# Mutating a nanobody against Mini-ribonuclease 3

Target, Mini-ribonuclease 3: MEESLGCFKEALRLKEADPASYSPLVLAYLGDAVYELAIRTLVVNEGNRQVNKMHKESASLVKAGTQMEFLLAIEDELTEEEKSVYRRGRNAKSVTMAKHATMKEYRMATGFEALIGYLYLQGRLERLAELLGLGLDRLGKWKDGEGAKPLKNAEDSRAQEPENTEQAGE

Starting nanobody binder: QVQLQESGGGLVQAGGSLRLSCVASGRTDGIDFWVWFRQAPGKERKFVAAIVDEITAYAESVKGRFTISRDNAKNTVHLQMNSLKPEDTAVYYCHSALDKTSGSYWGKGTQVTVSS

In silico complex, binder last:
Amino acid sequence: MEESLGCFKEALRLKEADPASYSPLVLAYLGDAVYELAIRTLVVNEGNRQVNKMHKESASLVKAGTQMEFLLAIEDELTEEEKSVYRRGRNAKSVTMAKHATMKEYRMATGFEALIGYLYLQGRLERLAELLGLGLDRLGKWKDGEGAKPLKNAEDSRAQEPENTEQAGE
Amino acid sequence: QVQLQESGGGLVQAGGSLRLSCVASGRTDGIDFWVWFRQAPGKERKFVAAIVDEITAYAESVKGRFTISRDNAKNTVHLQMNSLKPEDTAVYYCHSALDKTSGSYWGKGTQVTVSS
């Protein structure tokens, strides 16, 4: 499997760039598309159906409210690096978002998308898939009612028990 | 330093109700979100409910039966659990984080046992 954007990098002549150097809003811009691609892949995998029906399923999974639920459902399994990325996206100021009354929902969704974009640009597709499967499982969003199990390697990828990680200790 | 402490667990018959509480103490300025997770013995931890300001989210398995709410004056979040089922049996954990640090906090958990 490609560990990164290898084929895109070659075909599109992409320059080398450190994903951590992008602003969180740029990461979210890309993460929006990556997340939607993953969700549409899931929906198409259920089989041929009318496109408008598939659109309704994917739309319900990609809307900001669902992205917020997703982030909160997986937050405990994120590494400190991953938490830093989504929090920067959540806290990023956007002029276009200043007028929304439910700003927390959109900010959390932006954080989620920033994380997705970050992992994608790092070429960490297995980690990305692991988190997507975990969130779908934990929210109960699988369509067949039995829910697909997370990848068996989730335990090998530093899945961990809850812990108090506050280091400022006061 | 933030400490979270759950209470309100216990033994209840199917169809019954329980109300869980989680109280935050210490330096609680800027709590960003509250989440309830639960974990049955030998099972993976599962998401139950979350609240961010006034916005709530629920796992599908508990929608319509559980309600999360918060009391900011007391730095407390509640989980009202109605129409309880044996599959709700688990240790329930409260989880939270501050909005300006990378730290996150967990309570020690409270046991909920639902008998048929």

All structures and outcomes here were predicted by computation, and none was measured in an experiment.

## 1. D32R

Binding to the target was modelled for the D32R variant, and the result was a large loss relative to the starting design. In the binder's CDR1 loop, D32 had formed salt bridges with target R90 and K104. With arginine there, the binder could not be placed reliably, probably because a positive charge now faced a positive patch.

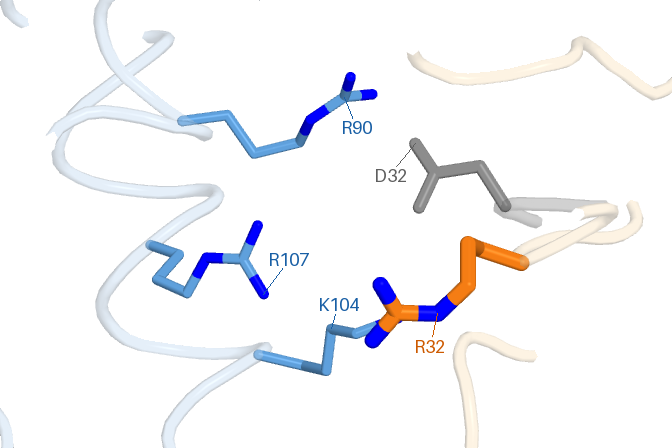
D32R laid onto the earlier pose, with the old side chain gray, the new one orange and target R90, K104 and R107 blue. Dashes in these pictures mark polar contacts in a single prediction; the discussion ignores those that don't recur across predictions.

## 2. I55V

Next to the running best, the I55V variant was predicted to bind better, and the mutation was kept. In CDR2, I55 had rested against target M68 and E105. Valine, one carbon smaller, retained both and also reached target T102 as the binder shifted, suggesting a better overall seating.

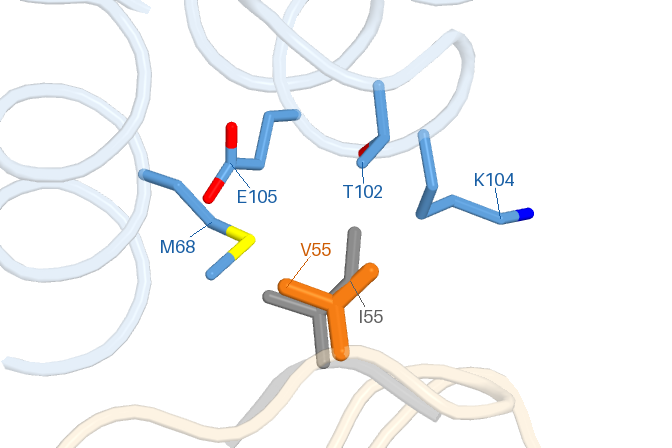
I55V beside target M68, T102, K104 and E105.

## 3. S104I

With S104I, the binder was expected to hold the target far more loosely. In CDR3, S104 had hydrogen-bonded to target E75 and K83, whereas the variant had no dependable binding position. Isoleucine is bulkier and has no hydroxyl, which likely suited these charged neighbours poorly.

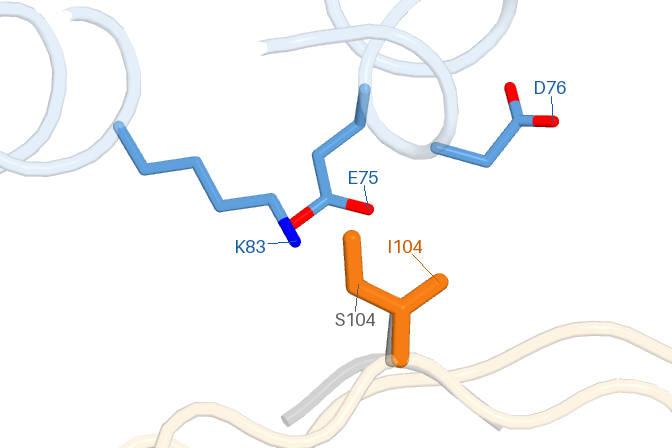
S104I laid onto the earlier pose, near target E75, D76 and K83.

## 4. A57S

For A57S, the computed result was a gain in binding over the running best, so it joined I55V. In CDR2, A57 had simply touched target E69. Serine preserved that contact in a shifted pose and added a hydrogen bond to the same glutamate, a plausible source of the gain.

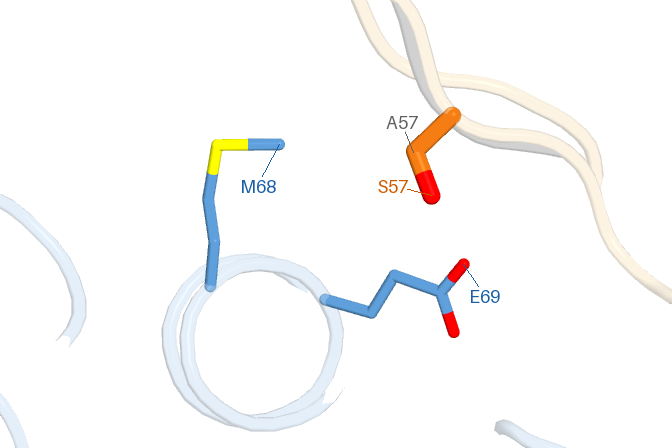
A57S near target M68 and E69, with the old binder laid onto the new pose.

## 5. F33N

Compared with the running best, F33N was predicted to bind far worse. The ring of CDR1 residue F33 had lain against target L72 and E75. Small, polar asparagine presumably could not replace that broad nonpolar surface, and no convincing complex emerged.

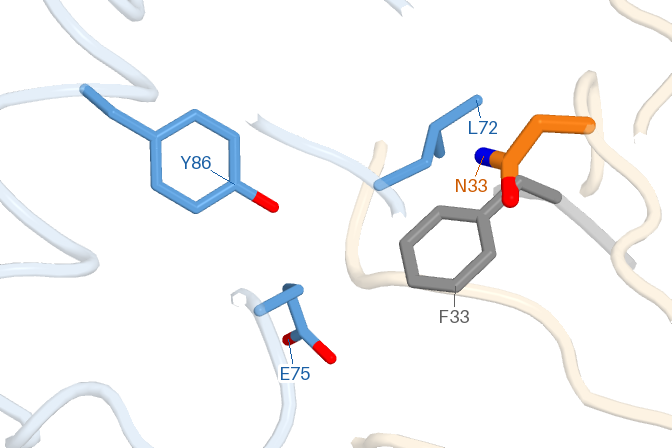
F33N with target L72, E75 and Y86.

## 6. S104Y

S104Y made the modelled binding much weaker. The binder's serine had hydrogen-bonded to target E75 and K83, but the variant's placement was uncertain. Tyrosine also has a hydroxyl, though its ring probably held that group too far out to substitute.

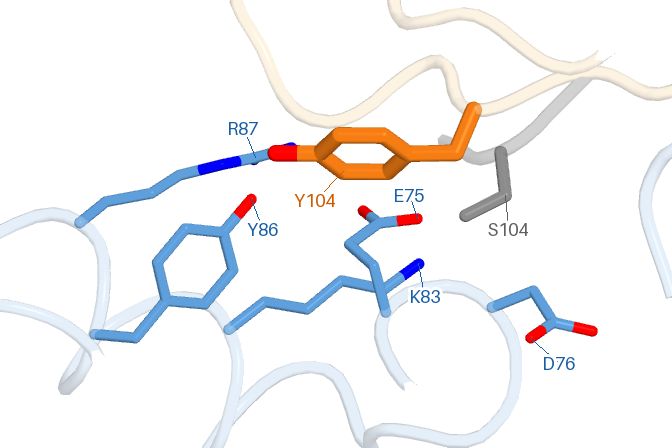
S104Y laid onto the earlier pose, among target E75, D76, K83, Y86 and R87.

## 7. V52W/T101E

Binding was computed for V52W/T101E, and the result was a loss relative to the running best. In CDR2, V52 had touched target K104, and tryptophan additionally reached target M68, R90, R107 and M108. In CDR3, E101 preserved the backbone hydrogen bond to target R87.

Elsewhere, binder V35 left target L72, and binder D99 and S104 lost their hydrogen bonds to target R90 and E75, respectively. The large ring may have gained local contacts at the expense of others, although neither mutation was tested alone.

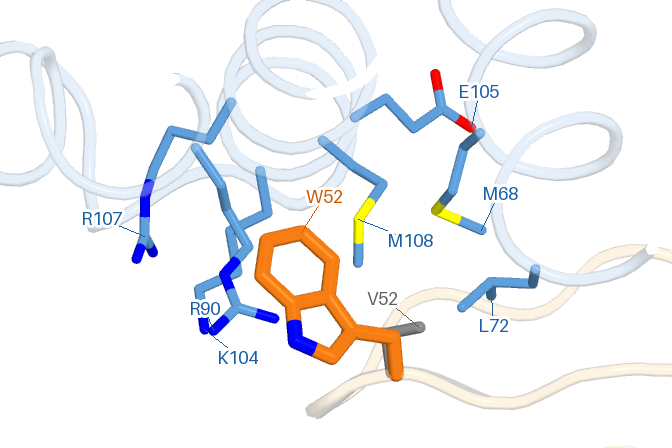
V52W among target M68, R90, K104, R107 and M108.

## 8. D99S

Next to the running best, D99S was expected to bind far worse. CDR3 residue D99 had made a backbone hydrogen bond to target R90, and the variant could not be positioned with confidence. That bond alone did not explain the loss, since serine has the same backbone. Attraction between aspartate and the nearby target arginines may have mattered.

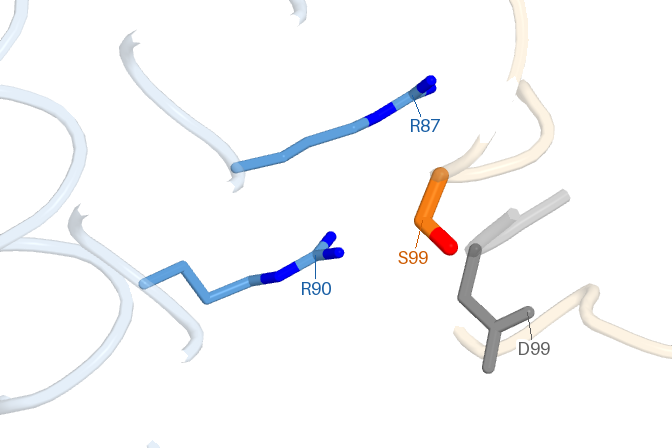
D99S laid onto the earlier pose, beside target R87 and R90.

## 9. L98Q/S104Y

With L98Q/S104Y, predicted binding was far looser. In CDR3, L98 had made a backbone hydrogen bond to target R87, while S104 had bonded to target E75 and K83. No trustworthy pose remained. Because S104Y had been very damaging alone, the pair revealed little about L98Q.

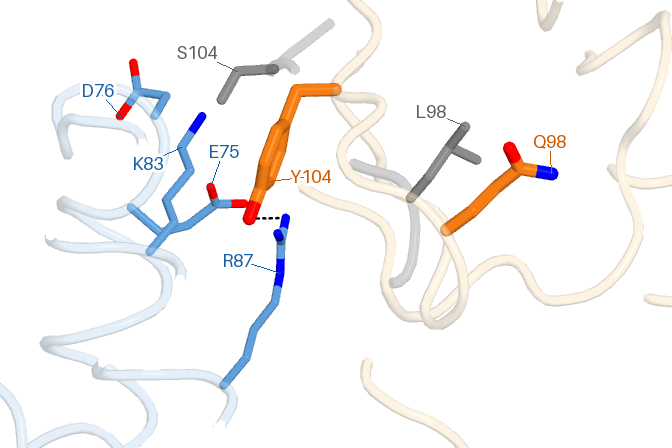
L98Q/S104Y with target E75, D76, K83 and R87.

## 10. F33R/V52E

For F33R/V52E, the modelled result was a large loss of binding. Binder F33 had leaned on target L72 and E75, and binder V52 on target K104. Putting charges at both nonpolar contacts left the complex unresolved, perhaps because burying charge is costly, but the two effects could not be separated.

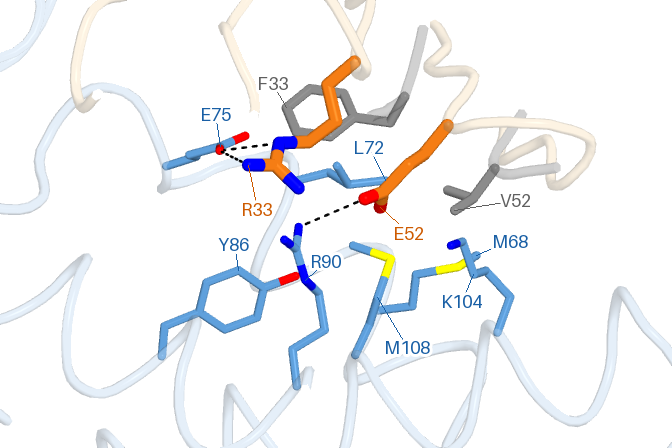
F33R/V52E near target L72, E75, K104 and M108.

## 11. D32E/K100D

Against the running best, D32E/K100D was predicted to bind far better, and both mutations were carried forward. Binder D32 had formed a salt bridge with target R90. The longer glutamate kept it, hydrogen-bonded to target Y86 and nestled against both residues. CDR3 position 100 made no steady target contact before or after.

As the pose shifted, binder V52 met target M108 and binder S104 met target D76, while hydrogen bonds from binder S102 to target E80 and binder S104 to target K83 disappeared. Glutamate's reach offered a tempting explanation, but the charge reversal at position 100 could also have contributed.

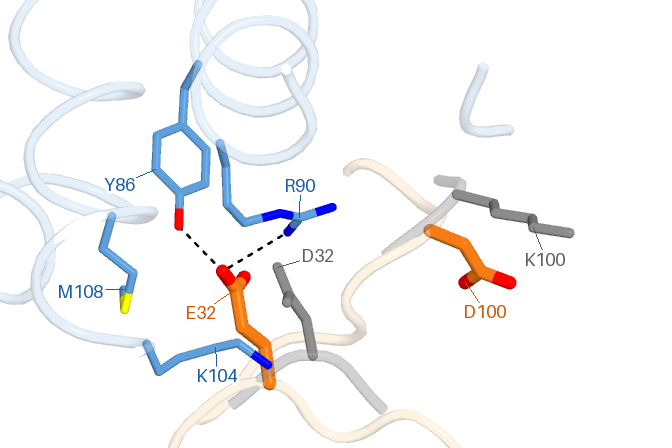
D32E/K100D with target Y86, R90, K104 and M108.

## 12. V52Y

V52Y loosened the binder's predicted hold on the target. Tyrosine touched target K104 and M108 just as valine had, but the binder moved. Its F47 and L98 gained contacts with target A73 and R87, while its E32 lost packing against target Y86 and R90 and its V35 left target L72. As with tryptophan, bulk here seemed to disturb the fit elsewhere.

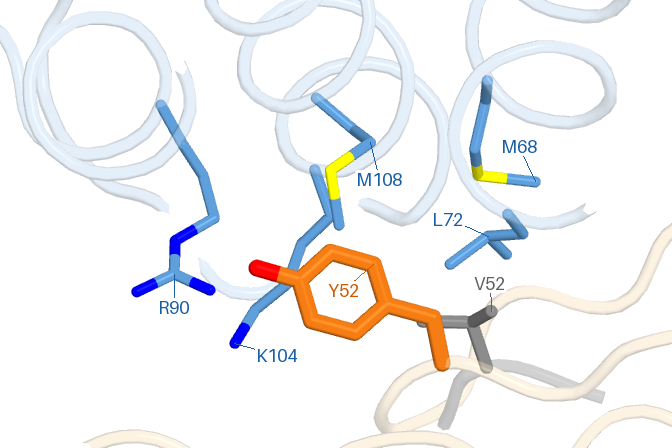
V52Y among target M68, L72, R90, K104 and M108.

## 13. E32K/S104G

Binding was modelled for E32K/S104G, and it fell below the running best. Binder K32 had no steady target contact, giving up glutamate's interactions with target Y86 and R90. Binder G104 only grazed target K83, where serine had engaged target E75 and D76.

The shifted binder gained backbone hydrogen bonds to target R87, but its losses included the salt bridge from framework R45 to target D76. Either mutation could have been responsible.

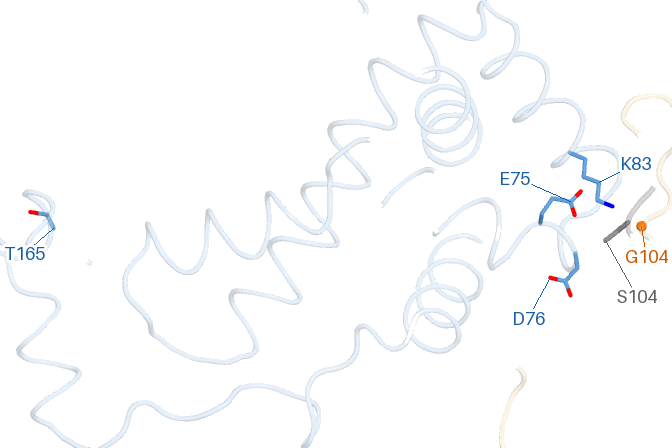
S104G near target E75, D76, K83 and T165.

## 14. D99E

Next to the running best, D99E was predicted to bind about equally well, and it was not adopted. The backbone hydrogen bond to target R90 survived. A shift separated binder E32 from target Y86, and binder R45 from both the attractive target D76 and the like-charged target R138. Taken with D99S, this suggested that charge mattered more than length at position 99.

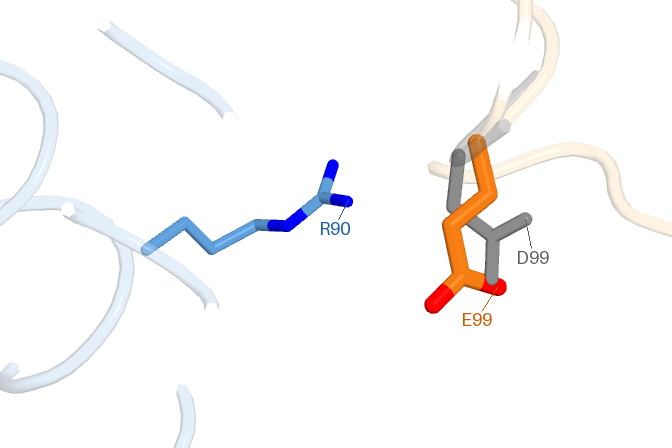
D99E beside target R90.

## 15. V55M

With V55M, expected binding was much like that of the running best, so valine stayed. Methionine exchanged valine's contact with target M68 for target K104 and E105, and binder S104 lost its packing against target D76. Since the long, flexible side chain was tolerated, size alone seemed not to explain valine's earlier advantage over isoleucine.

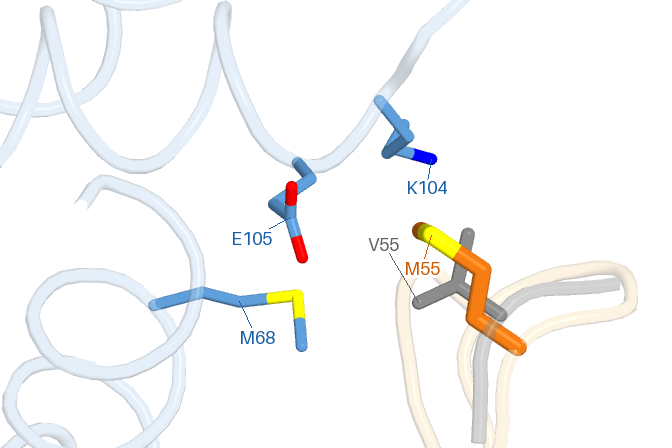
V55M with target M68, K104 and E105.

## 16. S102T

For S102T, computed binding was roughly at parity with the running best, and serine was retained. In CDR3, S102 had touched target E80 and made a backbone hydrogen bond to target K83. Threonine kept that bond, rested against K83 and hydrogen-bonded to E80. Binder S104 lost contact with target D76, possibly offsetting those additions.

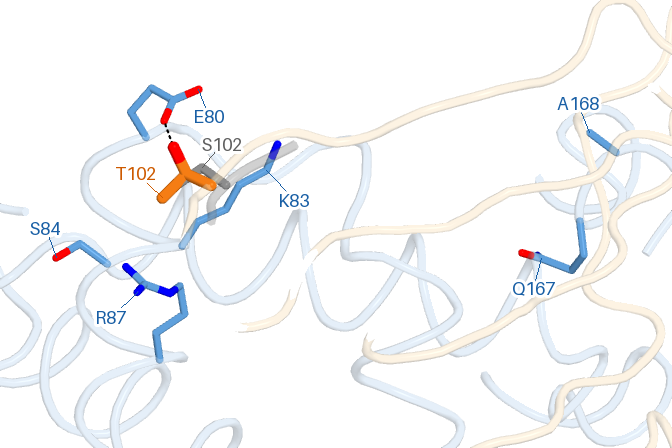
S102T near target E80, K83, S84 and R87.

## 17. F33R/V35E

Compared with the running best, F33R/V35E was predicted to bind far worse. Both CDR1 residues had covered target L72, with F33 also touching target E75. The variant found no reliable pose. Charged side chains were probably poor partners for the leucine, although neither mutation was isolated.

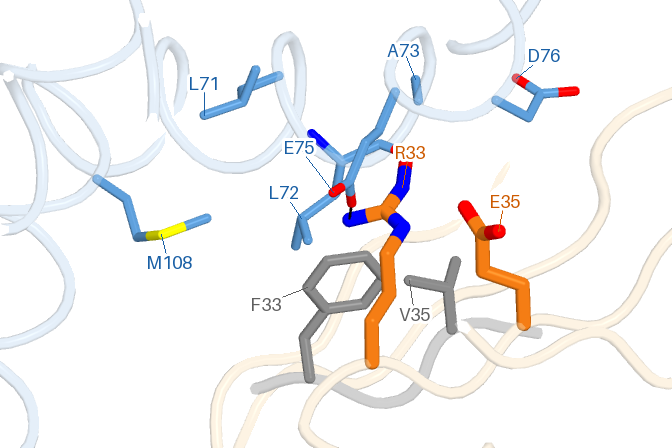
F33R/V35E around target L71, L72, A73, E75 and D76.

## 18. S104Y

On the binder that now carried D32E/K100D, S104Y again gave far weaker predicted binding. Serine had hydrogen-bonded to target E75 and touched target D76. In a shifted pose, tyrosine lay against target E75 and K83 without that bond.

Binder T101 gained packing against target R87 but lost its backbone hydrogen bond there. Binder S102 lost its bond to target K83, and binder E32 its packing against target Y86. The ring appeared to displace the neighbouring loop residues.

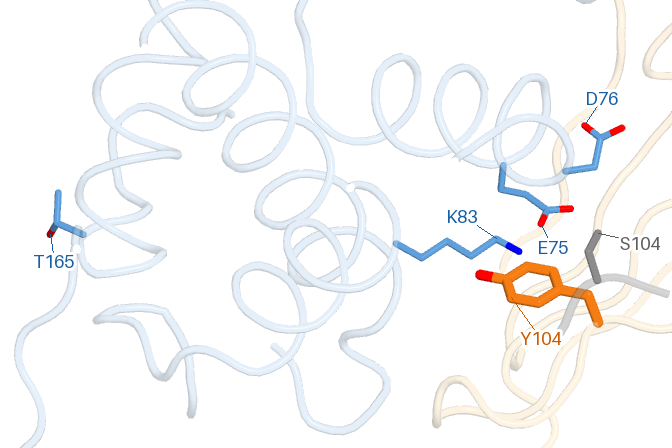
S104Y with target E75, D76, K83 and T165.

## The resulting design and what the target favored

The best design overall was D32E/I55V/A57S/K100D. It had a confidently modelled interface and was predicted to bind far better than the start.

Final sequence: QVQLQESGGGLVQAGGSLRLSCVASGRTDGIEFWVWFRQAPGKERKFVAAIVDEVTSYAESVKGRFTISRDNAKNTVHLQMNSLKPEDTAVYYCHSALDDTSGSYWGKGTQVTVSS

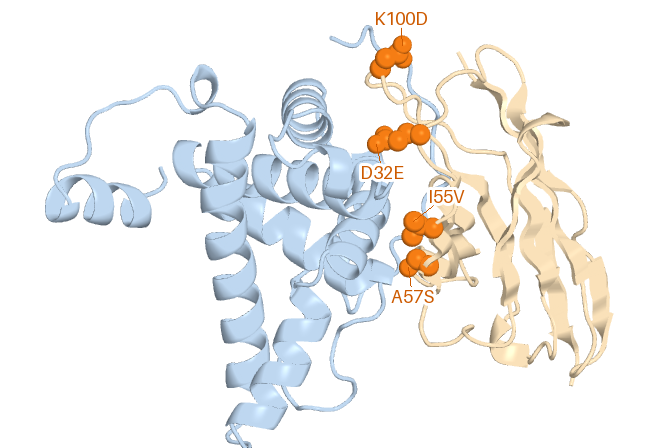
The whole final complex, with the target pale blue, the binder pale orange and the side chains changed from the start as orange spheres.

The predictions favored nonpolar binder residues, F33 and V35, over target L72, and acidic ones toward target R90. E32 and D100 were beneficial as a pair, while position 99 accepted either aspartate or glutamate. Small hydroxyl side chains suited the target's acids: binder S57 at E69, binder S104 at E75, and serine or threonine at binder position 102 beside E80. In CDR2, compact valine was preferred at 52, and valine or methionine at 55.

Binder D53 and H95, along with framework R45, K46, F47 and W106, also contributed contacts, but their preferences were not tested. The predictions argued against positive charge at binder position 32, polar or charged replacements for F33, aromatic bulk at 52, removing the acid at 99, and every replacement tried for S104.